Side-chain replacements in a nanobody against a plant LRR protein

The target is a disease resistance R13L4/SHOC-2-like LRR domain-containing protein from Mesangiospermae.

Target sequence: MLKSITKLFLNANDLSSESISWEGLSSLKSLTILSLSQNNLVFLPSTIGRLVSLQKLDVANNKITQLPDELGFLNQLQILQGGNNRINSITSCIGNCSSLIEVDFASNLLTELPETFGNLQSLKALHISNNGIKSLPATIFKMCSQLSTLNLHGTEITNDVLRQFEGWGDFDKRRRLKHQKQIDFRIGCSGGFDEGADESKQN

Starting nanobody, numbered sequentially along the chain: QVQLVESGGGLVRTGGSLRLSCAASGSTSDIFAMKWYRQAPGLQREWIATITTSDLKFYASSVEGRFTGSRENEETVYLYLNNLEPEDTAVYYCEVEFRTSAERYWGQGTQVTVSS

Here is the predicted structure of the unmutated complex.
């Protein structure tokens, strides 16, 4: 019995949703890291919610169209990498993943984020570049009081829209402080926030 | 192709109970889970329960302890609604999750109305 496995890397293996024993995978309750990136997955089933010890889930570079509502049971999840998929909506249950620090949904088909993103009080980094997103959850800057990196490249969100959010000033202060520290520590810290939002003063 | 029929809704007073049923027909051999959602007027559809074919059950915190799912067979699940309150008033929908497909099918819904 392999129930003591804590890290499982199945990335880049031409896996499909049919080829995985999800019952077998979901029984690995000690798993803290699961990588399924660079495969041909089209969904994750509800039984992913059994992996309650999971701290990192990487499903980037697949063909996933949605994540299951049961994702919300992963209350120890800190890193969710879902970039380069076909996700068009995110379950509001993501707001129950209260330990999330970094979330990446870059290069998907999103038009909005659920309002429950405001519940992610530990969130420090959110990457949503190259999506069709036009706005953010109303409470995101106020409630996500740790947020300092927000990648909006290739979205329709403008700086004028962002400045209207409650809590924008505090977020912007955190963003500028983080960026200045990275400059002070040299080039190796160049992964700082670039808003990606257009400076739209043109009306 | 799968068709879903929800039933068992109705009018009930606060504190009352109902049993909802969801029956799937058609190409049902690939069903992995049957899921319950509800939608109150003017609100977005809210996930409330999942019952997998392997007897794994998940409940939203808003209904945990009051609602109980059970599975009769691969095509039919029940949702027992206990200690109902007016905020439970909604159309209740069933959805099918498939093992090999990302397709999702919904029923027409069954109305639950809880009077004060």
């Amino acid at each position: 019995m392999l129930k003591s496995i804590t890290k499982l890397f199945l990335n880049a293996n031409d896996l499909s949703s049919e080829s995985i024993s999800w019952e077998g995978l979901s029984s690995l309750k000690s798993l803290t890291i699961l990588s399924l990136s660079q495969n041909n997955l089209v969904f994750l089933p509800s039984t992913i919610g059994r992996l309650v010890s999971l701290q990192k889930l990487d499903v980037a570079n697949n063909k996933i169209t949605q994540l299951p509502d049961e994702l919300g049971f992963l209350n120890q999840l800190q890193i969710l990498q879902g970039g380069n998929n076909r996700i068009n909506s995110i379950t509001s249950c993501i707001g129950n993943c209260s330990s999330l620090i970094e979330v990446d949904f870059a290069s998907n088909l999103l038009t909005e984020l659920p309002e429950t993103f405001g519940n992610l009080q530990s969130l420090k980094a959110l990457h949503i570049s190259n999506n069709g997103i036009k706005s953010l959850p109303a409470t995101i800057f106020k409630m996500c009081s740790q947020l300092s990196t927000l990648n909006l490249h290739g979205t329709e969100i403008t700086n004028d829209v962002l400045r209207q959010f409650e809590g924008w000033g505090d977020f912007d202060k955190r963003r500028r402080l983080k960026h200045q520290k990275q400059i002070d520590f040299r080039i190796g810290c160049s992964g700082g926030f670039d808003e990606g939002a257009d400076e739209s003063k043109q009306n | 192709q799968v068709q879903l029929v929800e039933s068992g809704g109705g009018l009930v007073r606060t504190g009352g109970s109902l049993r909802l049923s969801c029956a799937a027909s058609g190409s049902t051999s690939d069903i992995f889970a049957m899921k319950w959602y509800r939608q109150a007027p003017g609100l977005q559809r809210e996930w409330i329960a999942t019952i997998t074919t392997s007897d794994l059950k998940f409940y939203a915190s808003s209904v945990e302890g009051r609602f109980t799912g059970s599975r009769e067979n691969e095509e039919t699940v029940y949702l027992y609604l206990n200690n109902l309150e007016p905020e439970d008033t909604a159309v209740y929908y069933c959805e099918v999750e498939f093992r090999t497909s990302a397709e999702r099918y919904w029923g027409q819904g069954t109305q639950v109305t809880v009077s004060s």

Structures and outcomes alike are computational, so a prediction, not an assay, decides each answer.

1. Does T52I increase binding, decrease it or leave it unchanged? Prediction: Increased, and the variant becomes the parent sequence, the base for further replacements. Both side chains, in CDR2, only graze target Ser46 and Thr47. Elsewhere, binder Glu97 no longer sits near the like-charged target Glu70, which may help, although binder Phe32 loses target Pro45 and binder Arg99 loses its salt bridge to target Glu23.

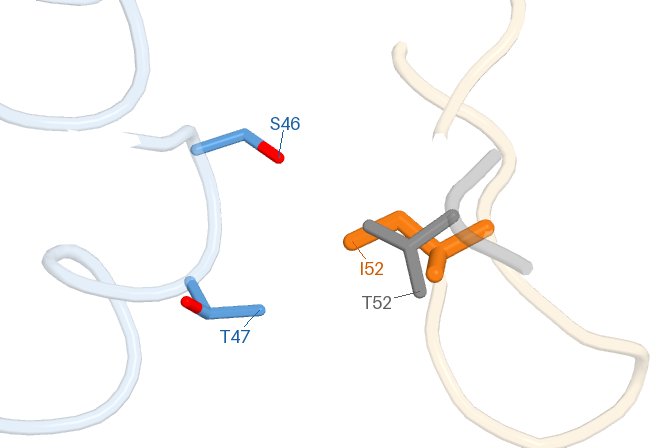
T52I beside target Ser46 and Thr47, with the old side chain gray, the new one orange and target residues blue. Only one of the repeated predictions is pictured each time, with dashes for its possible hydrogen bonds; only those that persist from model to model count as bonds in the text.

2. Is T100N an improvement over the parent sequence? Prediction: Yes, an improvement, and it is carried forward. Threonine and asparagine, both small and polar, rest against target Glu18 from this CDR3 position, so the contacts do not explain the gain.

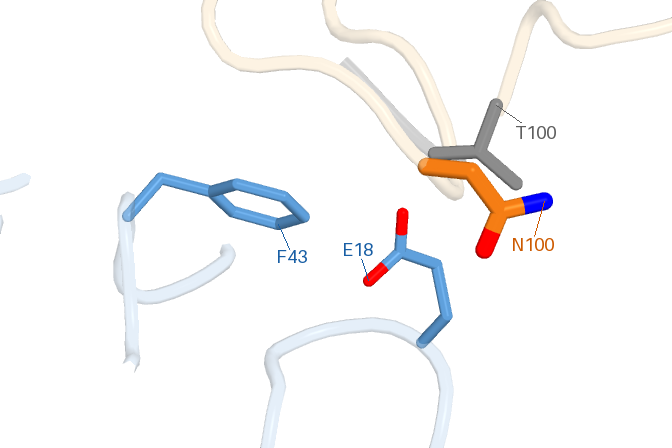
T100N with target Glu18 and Phe43.

3. Does the variant with F32L and A102P retain less affinity than the parent sequence? Prediction: No, it holds more, and both replacements stay. In CDR1, phenylalanine lies against target Thr47, whereas leucine only brushes Pro45, Ser46 and Thr47. In CDR3, proline keeps alanine's contact with target Phe43 and adds Val42. Broader hydrophobic contact or a stiffer loop may help, but neither replacement is tested alone.

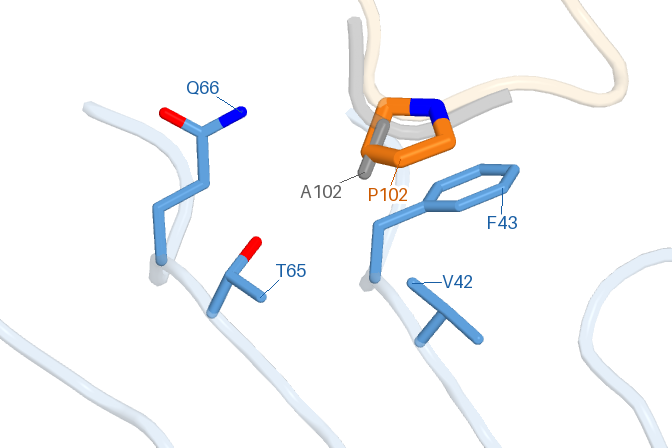
A102P with target Val42, Phe43, Thr65 and Gln66.

4. Is binding increased, decreased or unchanged by P102Q? Prediction: Decreased, so proline stays. Glutamine meets the same target residues, Val42 and Phe43, but a flexible, polar side chain probably suits this hydrophobic patch less than proline's ring does.

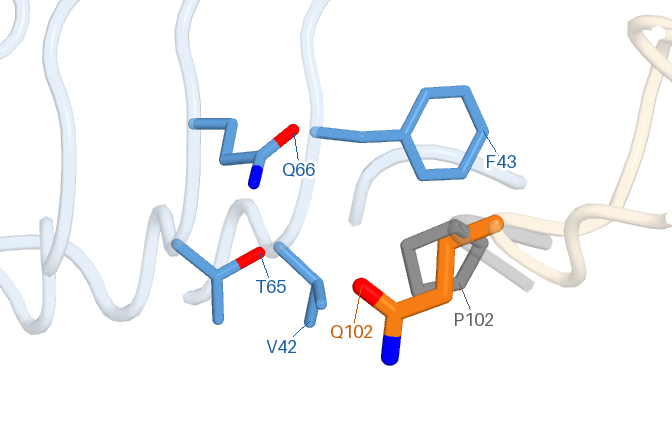
P102Q with target Val42, Phe43, Thr65 and Gln66.

5. Does E97F improve on the parent sequence? Prediction: No, it is a large step backward. Binder Glu97, in CDR3, sits against target Pro45 and Ser46 and hydrogen-bonds to that serine's backbone and side chain. The variant cannot be placed reliably on the target, plausibly because phenylalanine is bulkier and cannot form those bonds.

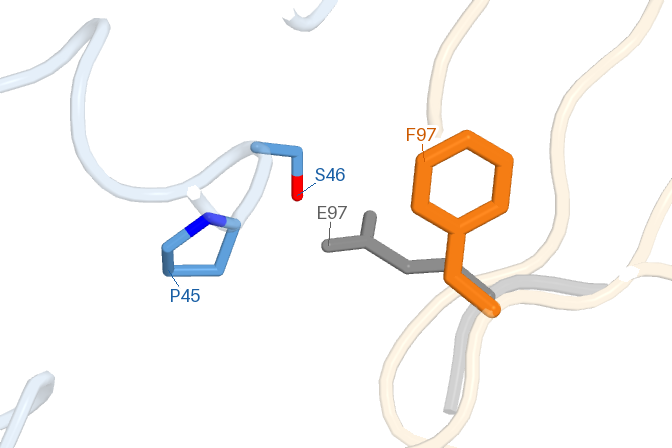
E97F laid onto the parent's pose, near target Pro45 and Ser46.

6. Does the R104G variant retain less affinity than the parent sequence? Prediction: Yes, far less. Binder Arg104, in CDR3, hydrogen-bonds to target Gln66, and with glycine the binding arrangement becomes uncertain. Losing that bond, loosening the loop or both could be responsible.

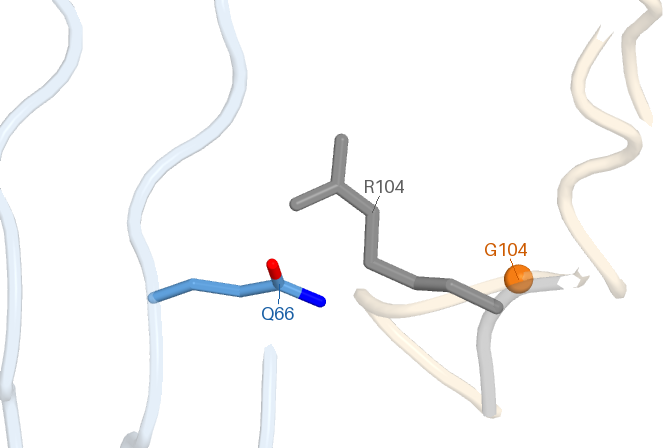
R104G laid onto the parent's pose, near target Gln66.

7. Does P102V raise binding, lower it or leave it unchanged? Prediction: It lowers binding. Valine preserves the contacts with target Val42 and Phe43, and binder Ile52 even settles more closely against target Ser46 and Thr47. Hydrophobicity alone seems insufficient here, and proline's constraint on the backbone may matter.

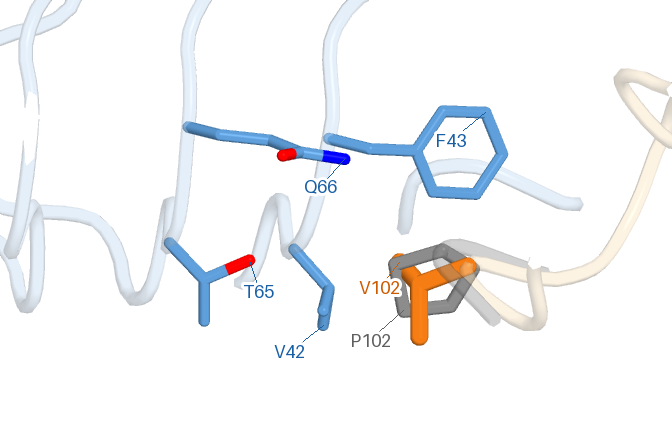
P102V with target Val42, Phe43, Thr65 and Gln66.

8. Is F58K an improvement over the parent sequence? Prediction: No, it is a major setback. Binder Phe58, in CDR2, lies against target Gly49, Glu70 and Phe73. Lysine could in principle pair with that glutamate, yet no dependable complex emerges, suggesting that this surface prefers a broad ring to a charge.

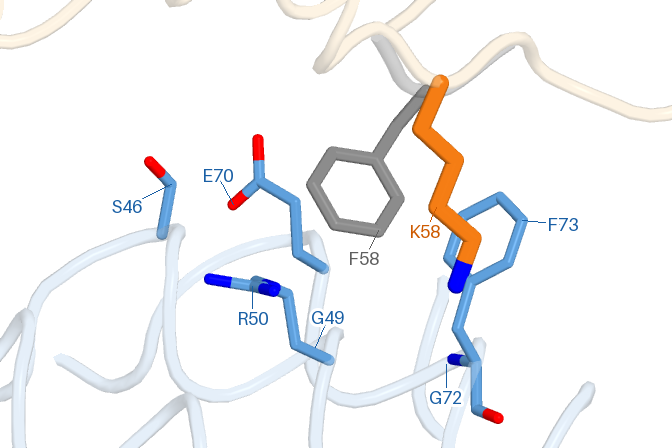
F58K laid onto the parent's pose, near target Gly49, Arg50, Glu70 and Phe73.

9. Does K35Y leave the nanobody with less affinity than the parent sequence? Prediction: Yes, much less. Binder Lys35, in CDR1, forms salt bridges with target Asp69 and Glu70. The tyrosine variant has no well-defined placement, probably because a neutral ring cannot balance this acidic pair.

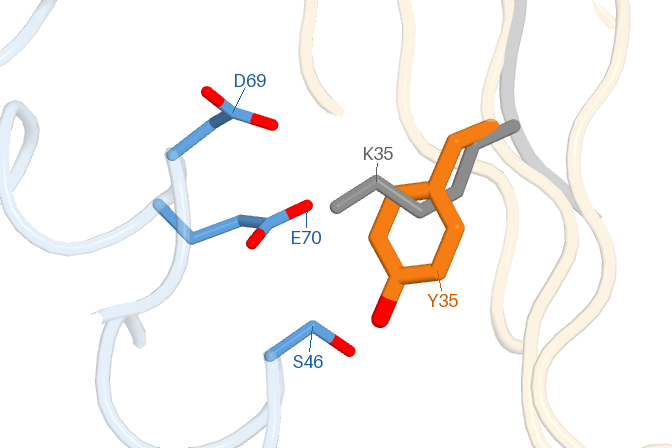
K35Y laid onto the parent's pose, near target Ser46, Asp69 and Glu70.

10. Is binding increased, decreased or unchanged by A33K? Prediction: Greatly decreased. Binder Ala33, in CDR1, only skims target Ser46, yet lysine leaves the nanobody's position on the target unresolved. A long, charged side chain may not fit where a methyl group does, so light contact need not mean spare room.

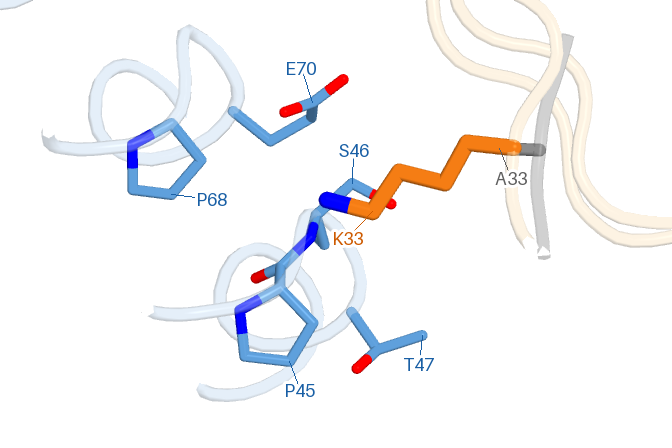
A33K laid onto the parent's pose, near target Pro45, Ser46, Thr47 and Glu70.

11. Do E97L and R99L together improve on the parent sequence? Prediction: No, they fall far behind it. In CDR3, Glu97 hydrogen-bonds to target Ser46, while binder Arg99 has only slight contact with target Phe43. Two leucines yield no trustworthy arrangement. Losing the hydrogen bonds is a plausible cause, but the two effects cannot be separated.

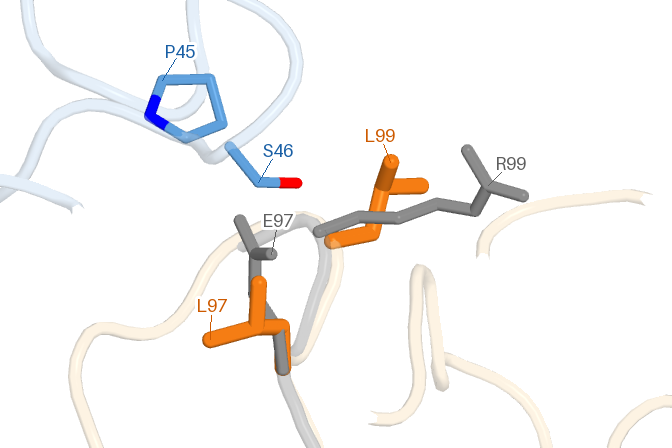
E97L and R99L laid onto the parent's pose, near target Pro45 and Ser46.

12. Does the S101R variant retain less affinity than the parent sequence? Prediction: No, it holds more and becomes the new parent sequence. Serine and arginine at this CDR3 position both just brush target Phe43, so direct contacts leave the gain unexplained. Longer-range attraction to the target's acidic residues is one possibility.

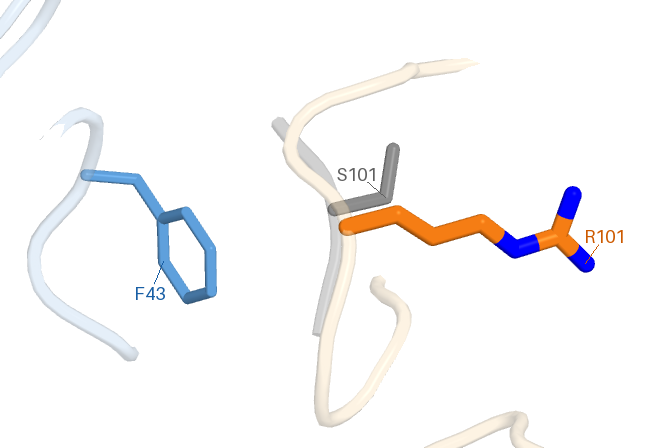
S101R with target Phe43.

13. Does R101D increase binding, decrease it or leave it unchanged? Prediction: Sharply decreased. Arginine's light touch on target Phe43 disappears, and aspartate finds no consistent partner. So faint a contact hardly accounts for the drop, which may instead reflect a negative charge facing an already acidic site.

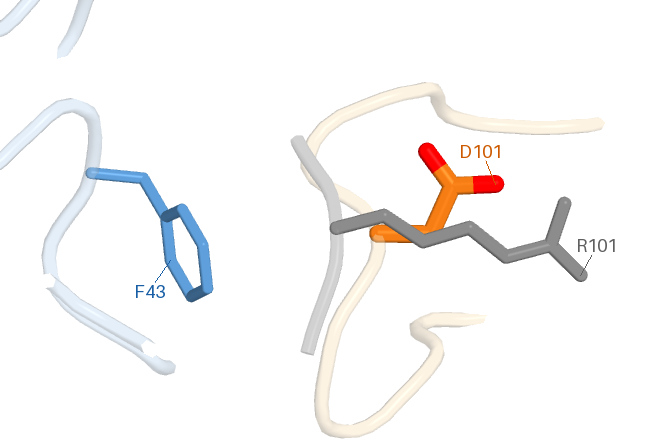
R101D with target Phe43.

14. Is R101F an improvement over the parent sequence? Prediction: No, it is a step backward. Like arginine, phenylalanine only grazes target Phe43, with no close pairing of the rings. Both neutral residues tried alone here trail arginine, and aspartate trails it badly, which fits a preference for positive charge.

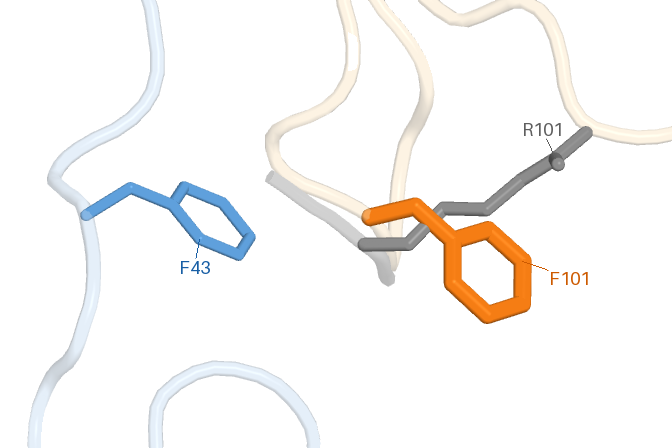
R101F with target Phe43.

15. Does the variant with K35S and F58N retain less affinity than the parent sequence? Prediction: Yes, far less. Serine cannot reproduce lysine's salt bridges to target Asp69 and Glu70, and asparagine lacks the ring that covers target Gly49, Glu70 and Phe73. No reliable complex is modelled, and either loss or both could be the cause.

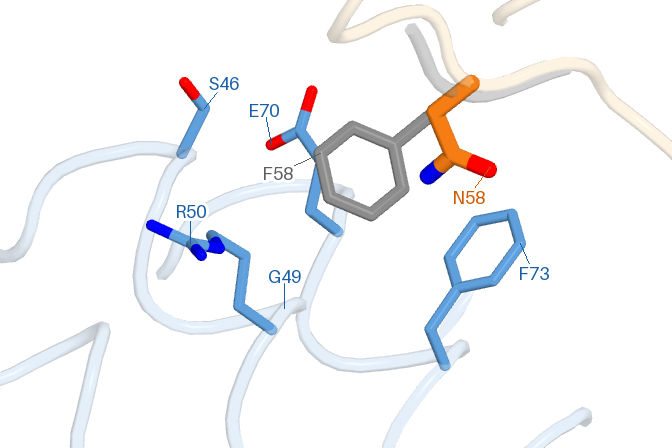
F58N laid onto the parent's pose, near target Gly49, Glu70 and Phe73.

16. Is binding increased, decreased or unchanged by L32N? Prediction: About unchanged, and the parent sequence keeps leucine. Both CDR1 side chains skim target Pro45, Ser46 and Thr47, which may explain the tolerance. Binder Ile52 gains closer contact with target Thr47 while binder Glu97 nears the like-charged target Glu70, and these shifts may offset each other.

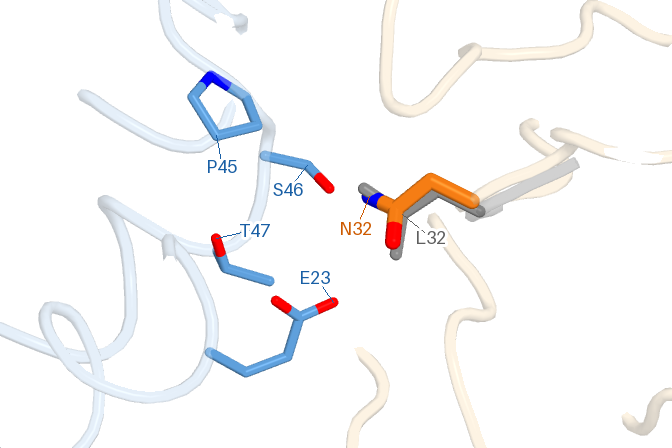
L32N with target Glu23, Pro45, Ser46 and Thr47.

17. Do E97D and R101L together improve on the parent sequence? Prediction: No, they are a large step backward. The variant's placement is uncertain. Aspartate keeps glutamate's charge but may be too short to hydrogen-bond to target Ser46, while leucine removes the positive charge near target Phe43. Neither can be blamed alone.

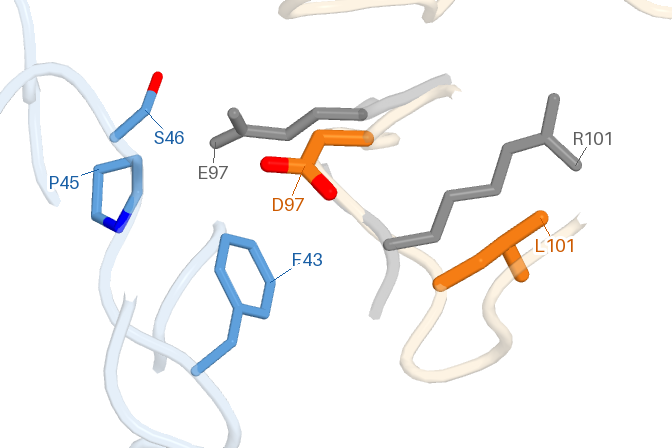
E97D and R101L laid onto the parent's pose, near target Phe43, Pro45 and Ser46.

18. Does the variant with F58L and P102Y retain less affinity than the parent sequence? Prediction: Yes, much less. Leucine removes the aromatic ring beside target Gly49, Glu70 and Phe73, and tyrosine replaces the compact proline against target Val42 and Phe43. No convincing arrangement results. Shape may matter at both sites, though their shares are unknown.

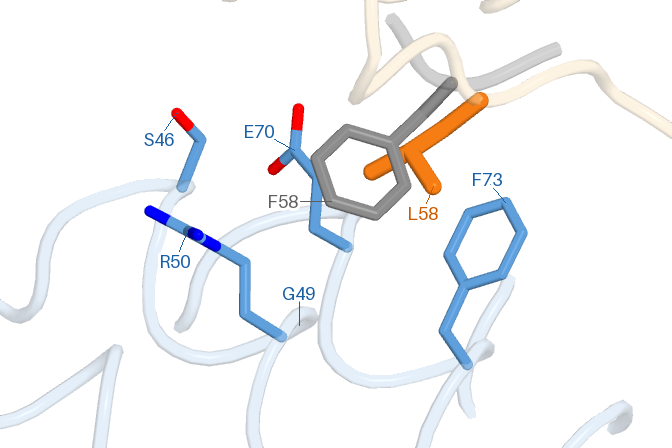
F58L with target Gly49, Arg50, Glu70 and Phe73.

The best design overall comes from trial 12 and carries F32L, T52I, T100N, S101R and A102P. It is predicted to bind far better than the starting nanobody, and its interface is modelled with confidence.

Final sequence: QVQLVESGGGLVRTGGSLRLSCAASGSTSDILAMKWYRQAPGLQREWIATIITSDLKFYASSVEGRFTGSRENEETVYLYLNNLEPEDTAVYYCEVEFRNRPERYWGQGTQVTVSS

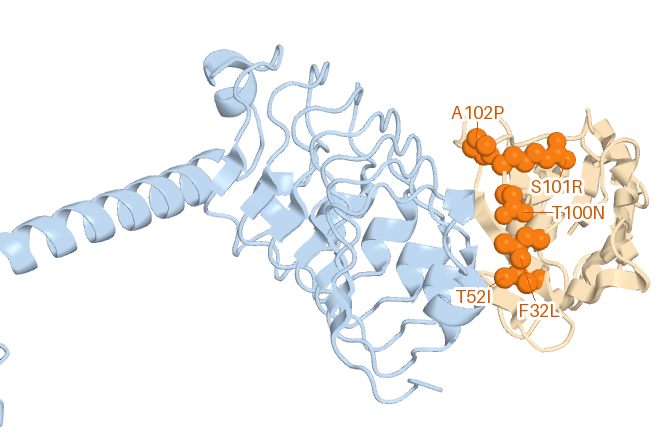
The whole final complex, with the target pale blue, the binder pale orange and side chains that differ from the start as orange spheres.

What does this target want from a binder? The predictions favor a positive charge and hydrogen-bond donors facing target Asp69 and Glu70, supplied by binder Lys35, Tyr37 and Thr50. They favor an aromatic ring at binder position 58, which joins binder Trp47 against target Phe73, and a glutamate at binder position 97 to hydrogen-bond to target Ser46. In the final model, binder Leu56 also rests on target Arg50, and binder Arg99 again forms a salt bridge with target Glu23. Binder positions 37, 47, 50 and 56 are never varied, so their roles rest on modelled contacts alone.

Around this core, the predictions favor a binder with isoleucine at 52, asparagine at 100, arginine at 101 and 104, and proline at 102 against target Val42 and Phe43, while position 32 accepts leucine or asparagine. They disfavor a long, charged side chain at 33, an acid at 101 and glycine at 104. Every variant that gives up binder Lys35, Phe58 or Glu97, alone or in a pair of replacements, is predicted to bind far worse.